Client: How does a small helical binder cover exposed hydrophobic side chains when acidic and basic groups sit right beside them? That is the problem at this site on a hydroxylase from Alcaligenaceae.

The target sequence is: MNDATLRINDFLYDLSEFLDQESYPDFLGCCHEGFRYCVRAYSPELGKDMVWLDHDKASMANMTGMVAQHVRMGGTFTRQVGPARLRELGPGEYEARAKFVVTHTDPAGRSVLFACGTYRDVLADGERLLLKQRDVRLQTRSLGAGIHVPL

The starting minibinder is: GLFDELEELLDKAEKNGNSIPVWEVIIKLARAGIDKEDVFEMADEIDRLIKSGKATPQELVKVAKEYLKEIRKKYEAKQ

In silico complex, binder last:
């Protein structure tokens, strides 16, 4: 085993692949039972964060179970996740911060920016790594129809 | 004008089952110089409903429509 940085970045890569492949049971299987998922962006106009989503694990399972009904019109999402910077929060618990870009490619093969921002992830490192929190801080502030899929 | 445009945006959002335009309405009200206390009250209530985990997109849009109507009344009364 190498250091925690290699293990956590491999884990984050696996998460991104599950999401790209819409393998949501696999993604959720990597989530802690107390998993929290929040999507937000700062509004200079309001001087505060705008919160679009704030889900526990059950709500995430509900949202992902509905994806085929609402957003699967064609095309694919591809995520580029930059190297995560880690901070140990306590024994067996890490914060991981990584920049991301999500693109959507339609059936005609045209790729456009869907969303970009930063993940602030909290990871529990016990018998295996589990995602305990994903706080998605969007730079993108105009999301059209698009936040019905996990970022 | 502004309020007609924002009401149309929310009508479309309601038909589409999409609550994302609610924040766009709030931002446009703030940019237009609407009383900050009114805009912040709307934003805080939408934030509270989202964090509760119990509001559907349609319920969020309906609440936003109610706030927009009240804000419009206050704005037009001051002119």
């Amino acid at each position: 085993m190498n250091d925690a940085t290699l293990r956590i970045n491999d884990f984050l890569y696996d998460l991104s692949e599950f999401l790209d492949q819409e393998s949501y049971p696999d993604f959720l299987g990597c989530c802690h039972e107390g998993f929290r998922y929040c999507v937000r962006a700062y509004s200079p106009e309001l001087g505060k964060d705008m919160v679009w989503l704030d889900h526990d694990k059950a709500s995430m399972a509900n949202m992902t179970g509905m994806v085929a009904q609402h957003v699967r019109m064609g095309g694919t999402f591809t995520r580029q996740v930059g190297p995560a910077r880690l901070r140990e929060l306590g024994p067996g618990e890490y914060e991981a911060r990584a920049k991301f870009v999500v693109t959507h490619t339609d059936p005609a093969g045209r790729s456009v920016l869907f969303a970009c921002g930063t993940y602030r992830d909290v990871l529990a490192d016990g018998e295996r790594l589990l995602l305990k929190q994903r706080d998605v801080r969007l730079q993108t502030r105009s999301l059209g129809a698009g936040i019905h899929v996990p970022l | 004008g502004l309020f007609d445009e924002l009401e149309e945006l929310l009508d479309k959002a309601e038909k589409n089952g999409n609550s994302i335009p609610v924040w766009e309405v709030i931002i446009k009200l703030a940019r237009a110089g609407i009383d900050k206390e009114d805009v912040f009250e709307m934003a805080d209530e939408i934030d509270r409903l989202i964090k509760s985990g119990k509001a559907t997109p349609q319920e969020l849009v309906k609440v936003a429509k109610e706030y927009l109507k009240e804000i419009r009344k206050k704005y037009e009364a001051k002119q």

Consultant: All structures and outcomes here are computed, with no experimental confirmation. Initially, the binder's second helix lays W23 against target L46, M50 and W52, and pairs R31 with target E45. Its third helix meets target L46, K48 and V51. Each variant is compared with the baseline, the best design so far.

Client: If A30L and I50E were the only differences from the baseline, would binding stay the same?

Consultant: No, it is predicted to decrease. Binder A30, in helix 2, only grazes target E45 and L46, while I50, in helix 3, rests on target V51. The variant has no reliable placement, so crowding by leucine and an unwelcome charge beside valine are only possible explanations.

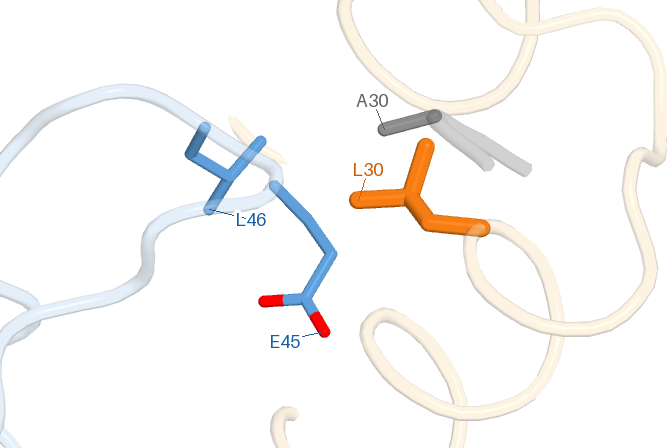
A30L beside target E45 and L46, with the old side chain gray, the new one orange and target residues blue. Only one of the repeated predictions is pictured each time, with dashes for its possible hydrogen bonds; the description keeps to bonds found in a majority of the models.

Client: Does the variant with I27N and D47L enhance binding?

Consultant: No, it reduces predicted binding. Binder I27 lies against target E45 and M50, whereas D47 hardly reaches target V51. Polar asparagine may be a poor partner for methionine, but there is no dependable bound structure, and either change could be responsible.

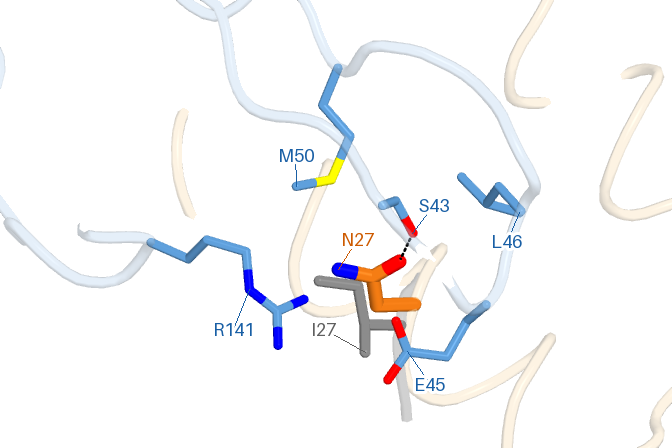
I27N with target S43, E45, L46, M50 and R141.

Client: Assume D35N and A55V are introduced. Is binding predicted to drop?

Consultant: No, it is predicted to stay about level. Both sit in binder loops and make no lasting target contact before or after. The starting design remains the baseline.

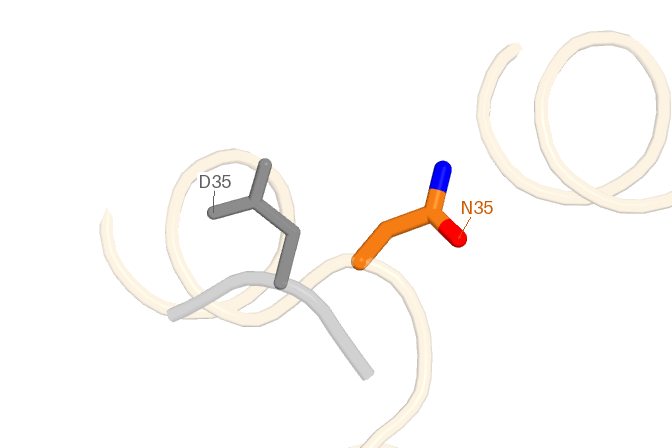
D35N, with no target residue near enough to draw.

Client: With only F40P and K51W changed, would binding hold steady?

Consultant: No, it is expected to fall. In helix 3, binder F40 covers target L46, and K51 leans on target V51. Proline lacks the backbone hydrogen that helical bonding needs and may distort the helix, though the variant's placement is uncertain and the bulky tryptophan could also contribute.

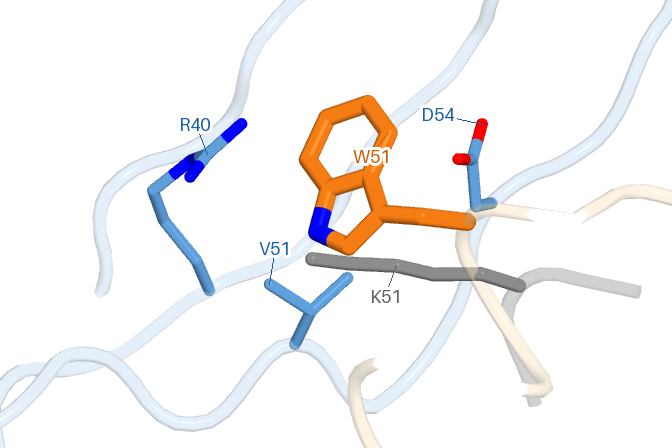
K51W with target R40, V51 and D54.

Client: Do G17N and W23Y strengthen binding?

Consultant: No, predicted binding is essentially unaltered, and neither is kept. Binder loop position 17 stays out of steady contact. At 23, tyrosine preserves tryptophan's packing on target M50 and W52 and its hydrogen bond to the V51 backbone, while trading packing on L46 for V51. Binder A43 replaces I27 against target M50, and D47 gains a hydrogen bond to the target's V51 backbone. Another aromatic hydrogen-bond donor seems acceptable here.

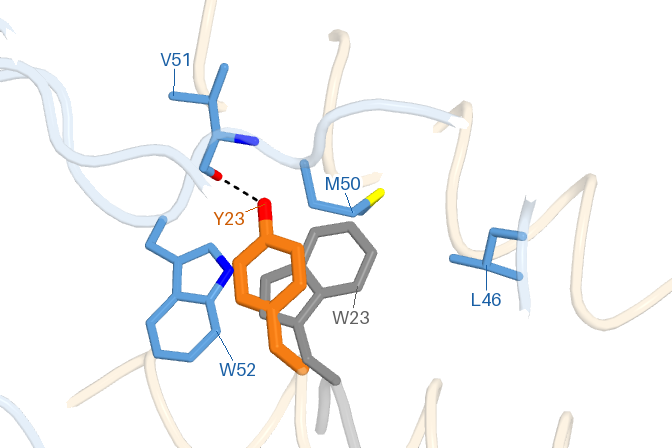
W23Y with target L46, M50, V51 and W52.

Client: Suppose I27V and K51R go in. Is binding predicted to drop?

Consultant: No, it is predicted to rise, and both enter the baseline. The smaller valine keeps its contact with target E45 but gives up M50. Binder position 51 leaves target V51, and its arginine lies near the similarly charged target R40. These contacts do not explain the gain.

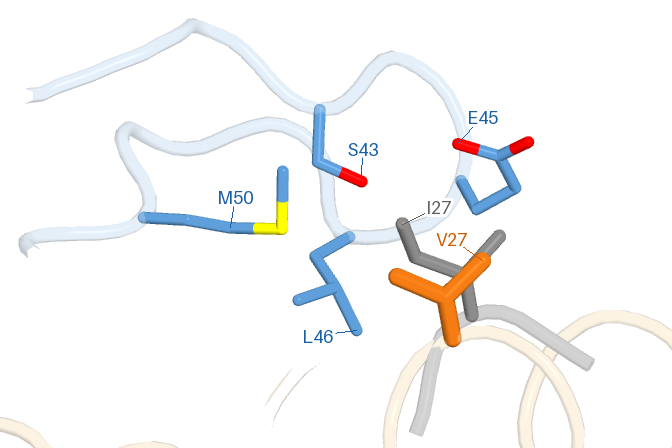
I27V with target S43, E45, L46 and M50.

Client: If N18S and D44Q were the only differences, would binding be unchanged?

Consultant: No, modelled binding decreases. Binder loop residue N18 rests against target H148, which serine scarcely reaches. In helix 3, neutral glutamine loses the salt bridge from D44 to target K48, and binder F40 also comes off target L46. Losing the charge pair is a plausible cost, though it is not isolated.

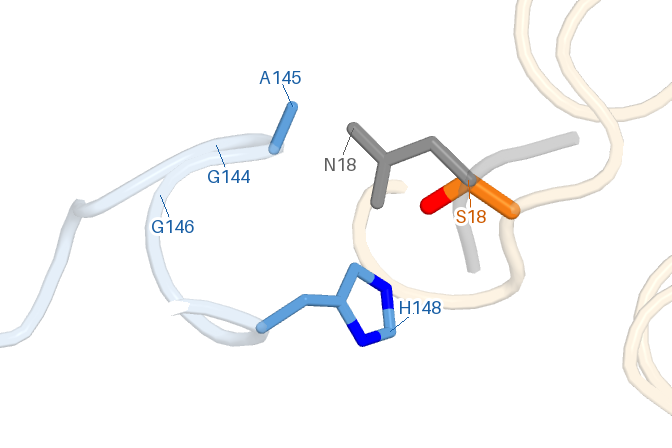
N18S with target G144, A145, G146 and H148.

Client: Does pairing I50K with R51W improve binding?

Consultant: No, it greatly reduces predicted binding. In the baseline, binder I50 sits on target V51 and L53, with binder R51 near target R40. Lysine may bring charge onto that hydrophobic patch, and tryptophan may not fit next to it, but no trustworthy arrangement emerges to check either idea.

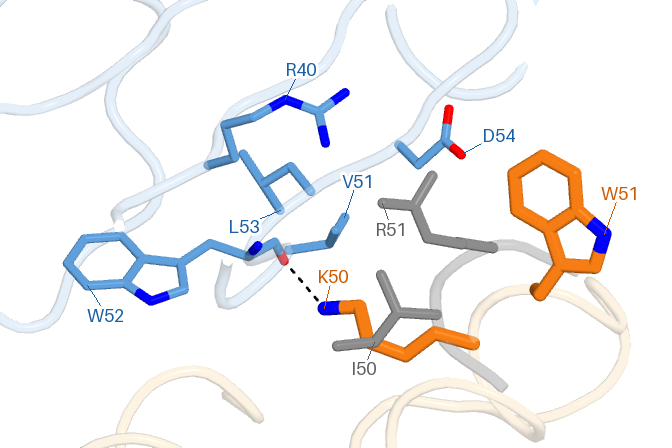
I50K and R51W with target R40, V51, W52, L53 and D54.

Client: Assume K36R and D47E are introduced. Should binding drop?

Consultant: No, it is predicted to rise, and both are carried forward. Binder D47 only brushes target V51. Glutamate, one methylene longer, packs against it and forms a salt bridge with target K48. Binder A30 also settles onto target E45. Extra reach is an attractive explanation, since neither residue at binder position 36 makes steady contact here, but the two changes are not separated.

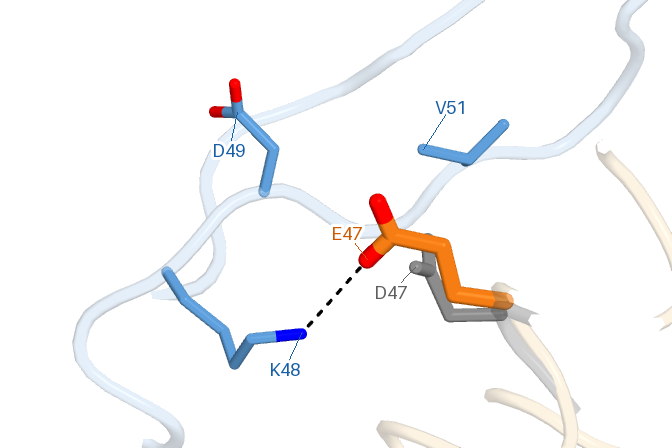
D47E with target K48, D49 and V51.

Client: Would binding remain the same with just W23V and R31H?

Consultant: No, it is computed to decrease. Valine still touches target M50 and W52, but loses L46 and V51, including the backbone hydrogen bond. Histidine stays against target E45, with a hydrogen bond replacing the salt bridge. The binder shifts: its N18, I20 and E24 pick up target H148, L53 and S142 respectively, while its I26 and V27 release target L46 and E45. The new contacts apparently do not compensate.

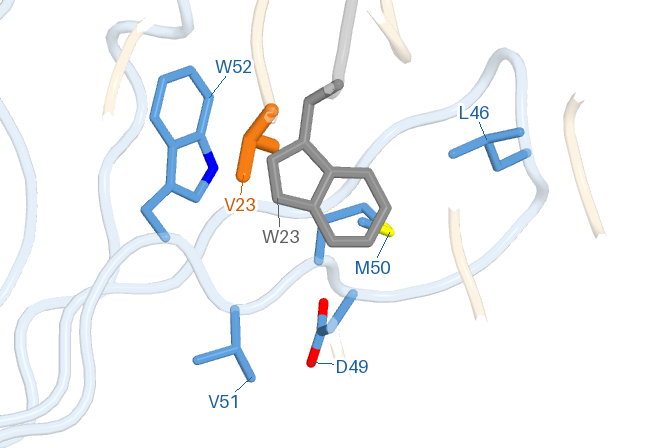
W23V with target L46, D49, M50, V51 and W52.

Client: Does the variant with I26Q and A30H bind more strongly?

Consultant: No, it is predicted to bind far more weakly. Along helix 2, binder I26 meets target L46, and A30 fits against target E45. A polar amide may suit leucine poorly, and a ring may crowd alanine's space. Both are inferences, because the variant cannot be placed with confidence.

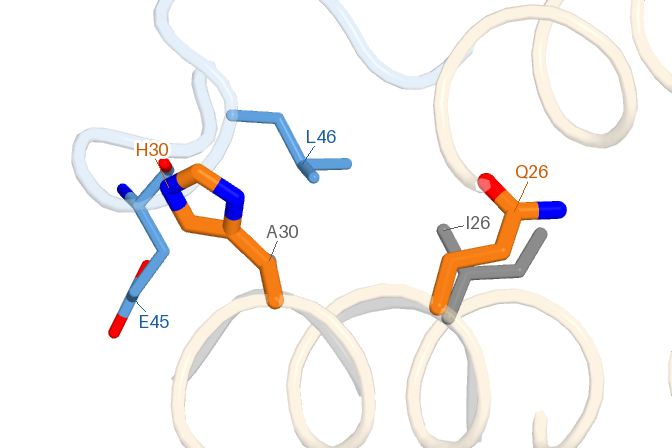
A30H and I26Q with target E45 and L46.

Client: Take F40L with I50T. Is binding expected to fall?

Consultant: No, it is expected to rise, so both join the baseline. Leucine keeps phenylalanine's contact with target L46, suggesting that a ring is unnecessary. Threonine holds target L53 but releases V51, which binder R51 now covers. A smaller, uncharged residue may give its neighbor room, although neither change can be credited alone.

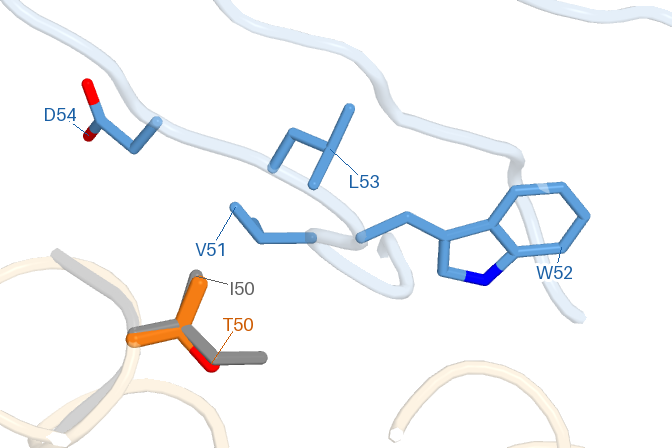
I50T with target V51, W52, L53 and D54.

Client: If only R31M and D44N differed, would binding stay the same?

Consultant: No, predicted binding decreases. Binder R31 and D44 form salt bridges with target E45 and K48 respectively, and their neutral replacements make only glancing contact. Asparagine is nearly the size of aspartate, which suggests that charge matters, but the cost cannot be divided between the two bridges.

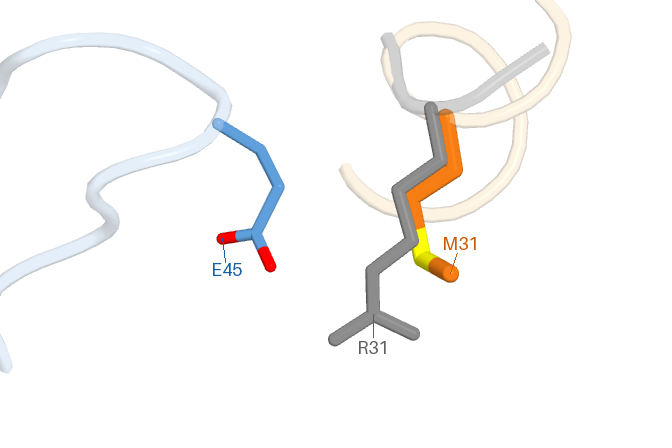
R31M with target E45.

Client: Do W23V and V27L enhance binding?

Consultant: No, they sharply reduce predicted binding. Valine at 23 again loses target L46 and the hydrogen bond to the V51 backbone, while leucine at 27 contacts target W52 instead of E45. Binder I26 moves from target L46 to M50, and binder T50 and R51 lose their packing. Binder I20 and E24 gain target L53 and S142, seemingly too little. Both variants containing W23V fare poorly, though each carries a second change.

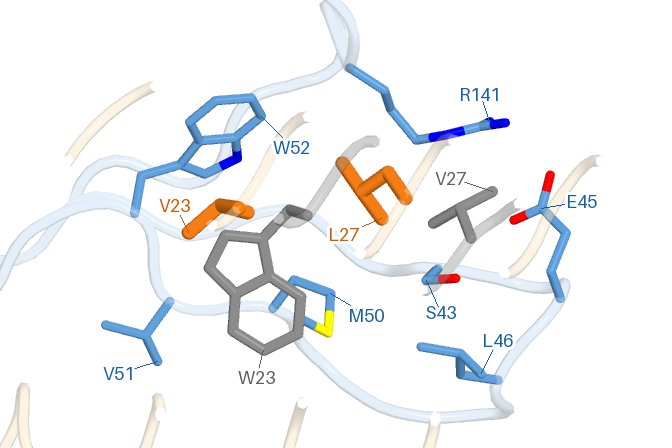
W23V and V27L with target S43, E45, L46, M50, V51, W52 and R141.

Client: Assume D35N is introduced alone. Is binding predicted to drop?

Consultant: No, it is predicted to stay roughly level, and the baseline stands. Neither residue at this binder loop position holds a target contact, so its charge appears unimportant to the interface.

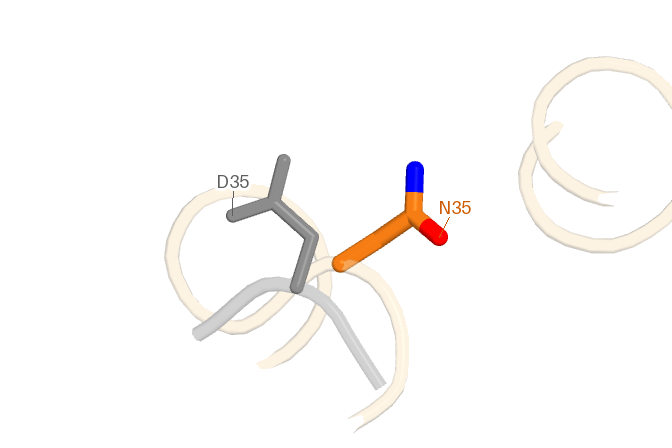
D35N, with no target residue within drawing distance.

Client: If I26M were the only difference, would binding remain the same?

Consultant: No, it is predicted to increase, and the change is kept. Methionine lies against target L46 as isoleucine does, and binder V27 now reaches L46 too. The gain belongs to this one change, perhaps because a flexible, unbranched side chain lets the helix fit more closely around the leucine.

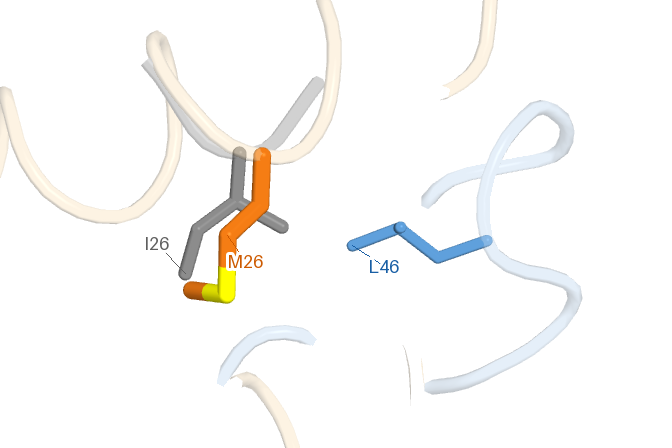
I26M with target L46.

Client: Which design is best overall?

Consultant: The one combining I26M, I27V, K36R, F40L, D47E, I50T and K51R. Its predicted binding is far better than the starting design's, and its interface is confidently modelled.

Its sequence is: GLFDELEELLDKAEKNGNSIPVWEVMVKLARAGIDREDVLEMADEIERLTRSGKATPQELVKVAKEYLKEIRKKYEAKQ

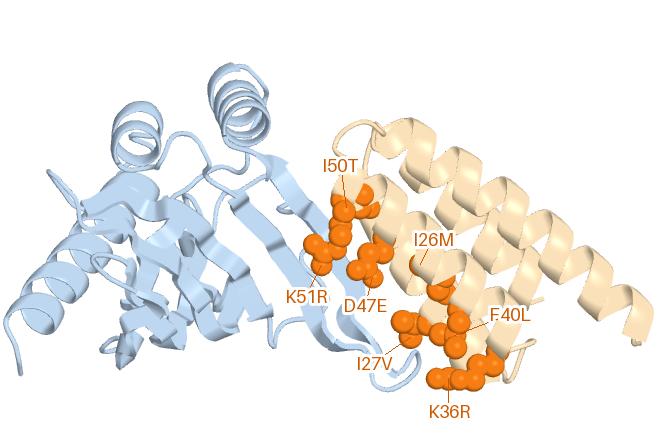
The final complex, with the target pale blue, the binder pale orange and side chains that differ from the start as orange spheres.

Client: What does this target want from a binder?

Consultant: The predictions favor hydrophobic cover for target L46, supplied by binder W23, M26, V27 and L40, with I20 against target W52 and I147. Binder position 23 suits an aromatic side chain that can hydrogen-bond to the target's V51 backbone. Compact, uncharged residues suit binder positions 30 and 50.

Around that patch, they favor complementary charges: binder R31 for target E45, and binder D44 and E47 for target K48. In the final model, binder R51 also pairs with target D54, and binder R36 hydrogen-bonds to the backbone of target E45 and L46.

The warnings come from paired changes, so they are less certain. On the binder, the predictions argue against shrinking 23 to valine, placing polar amides at 26 or 27, adding bulk at 30, neutralizing 31 or 44, and introducing proline at 40, charge at 50 or tryptophan at 51.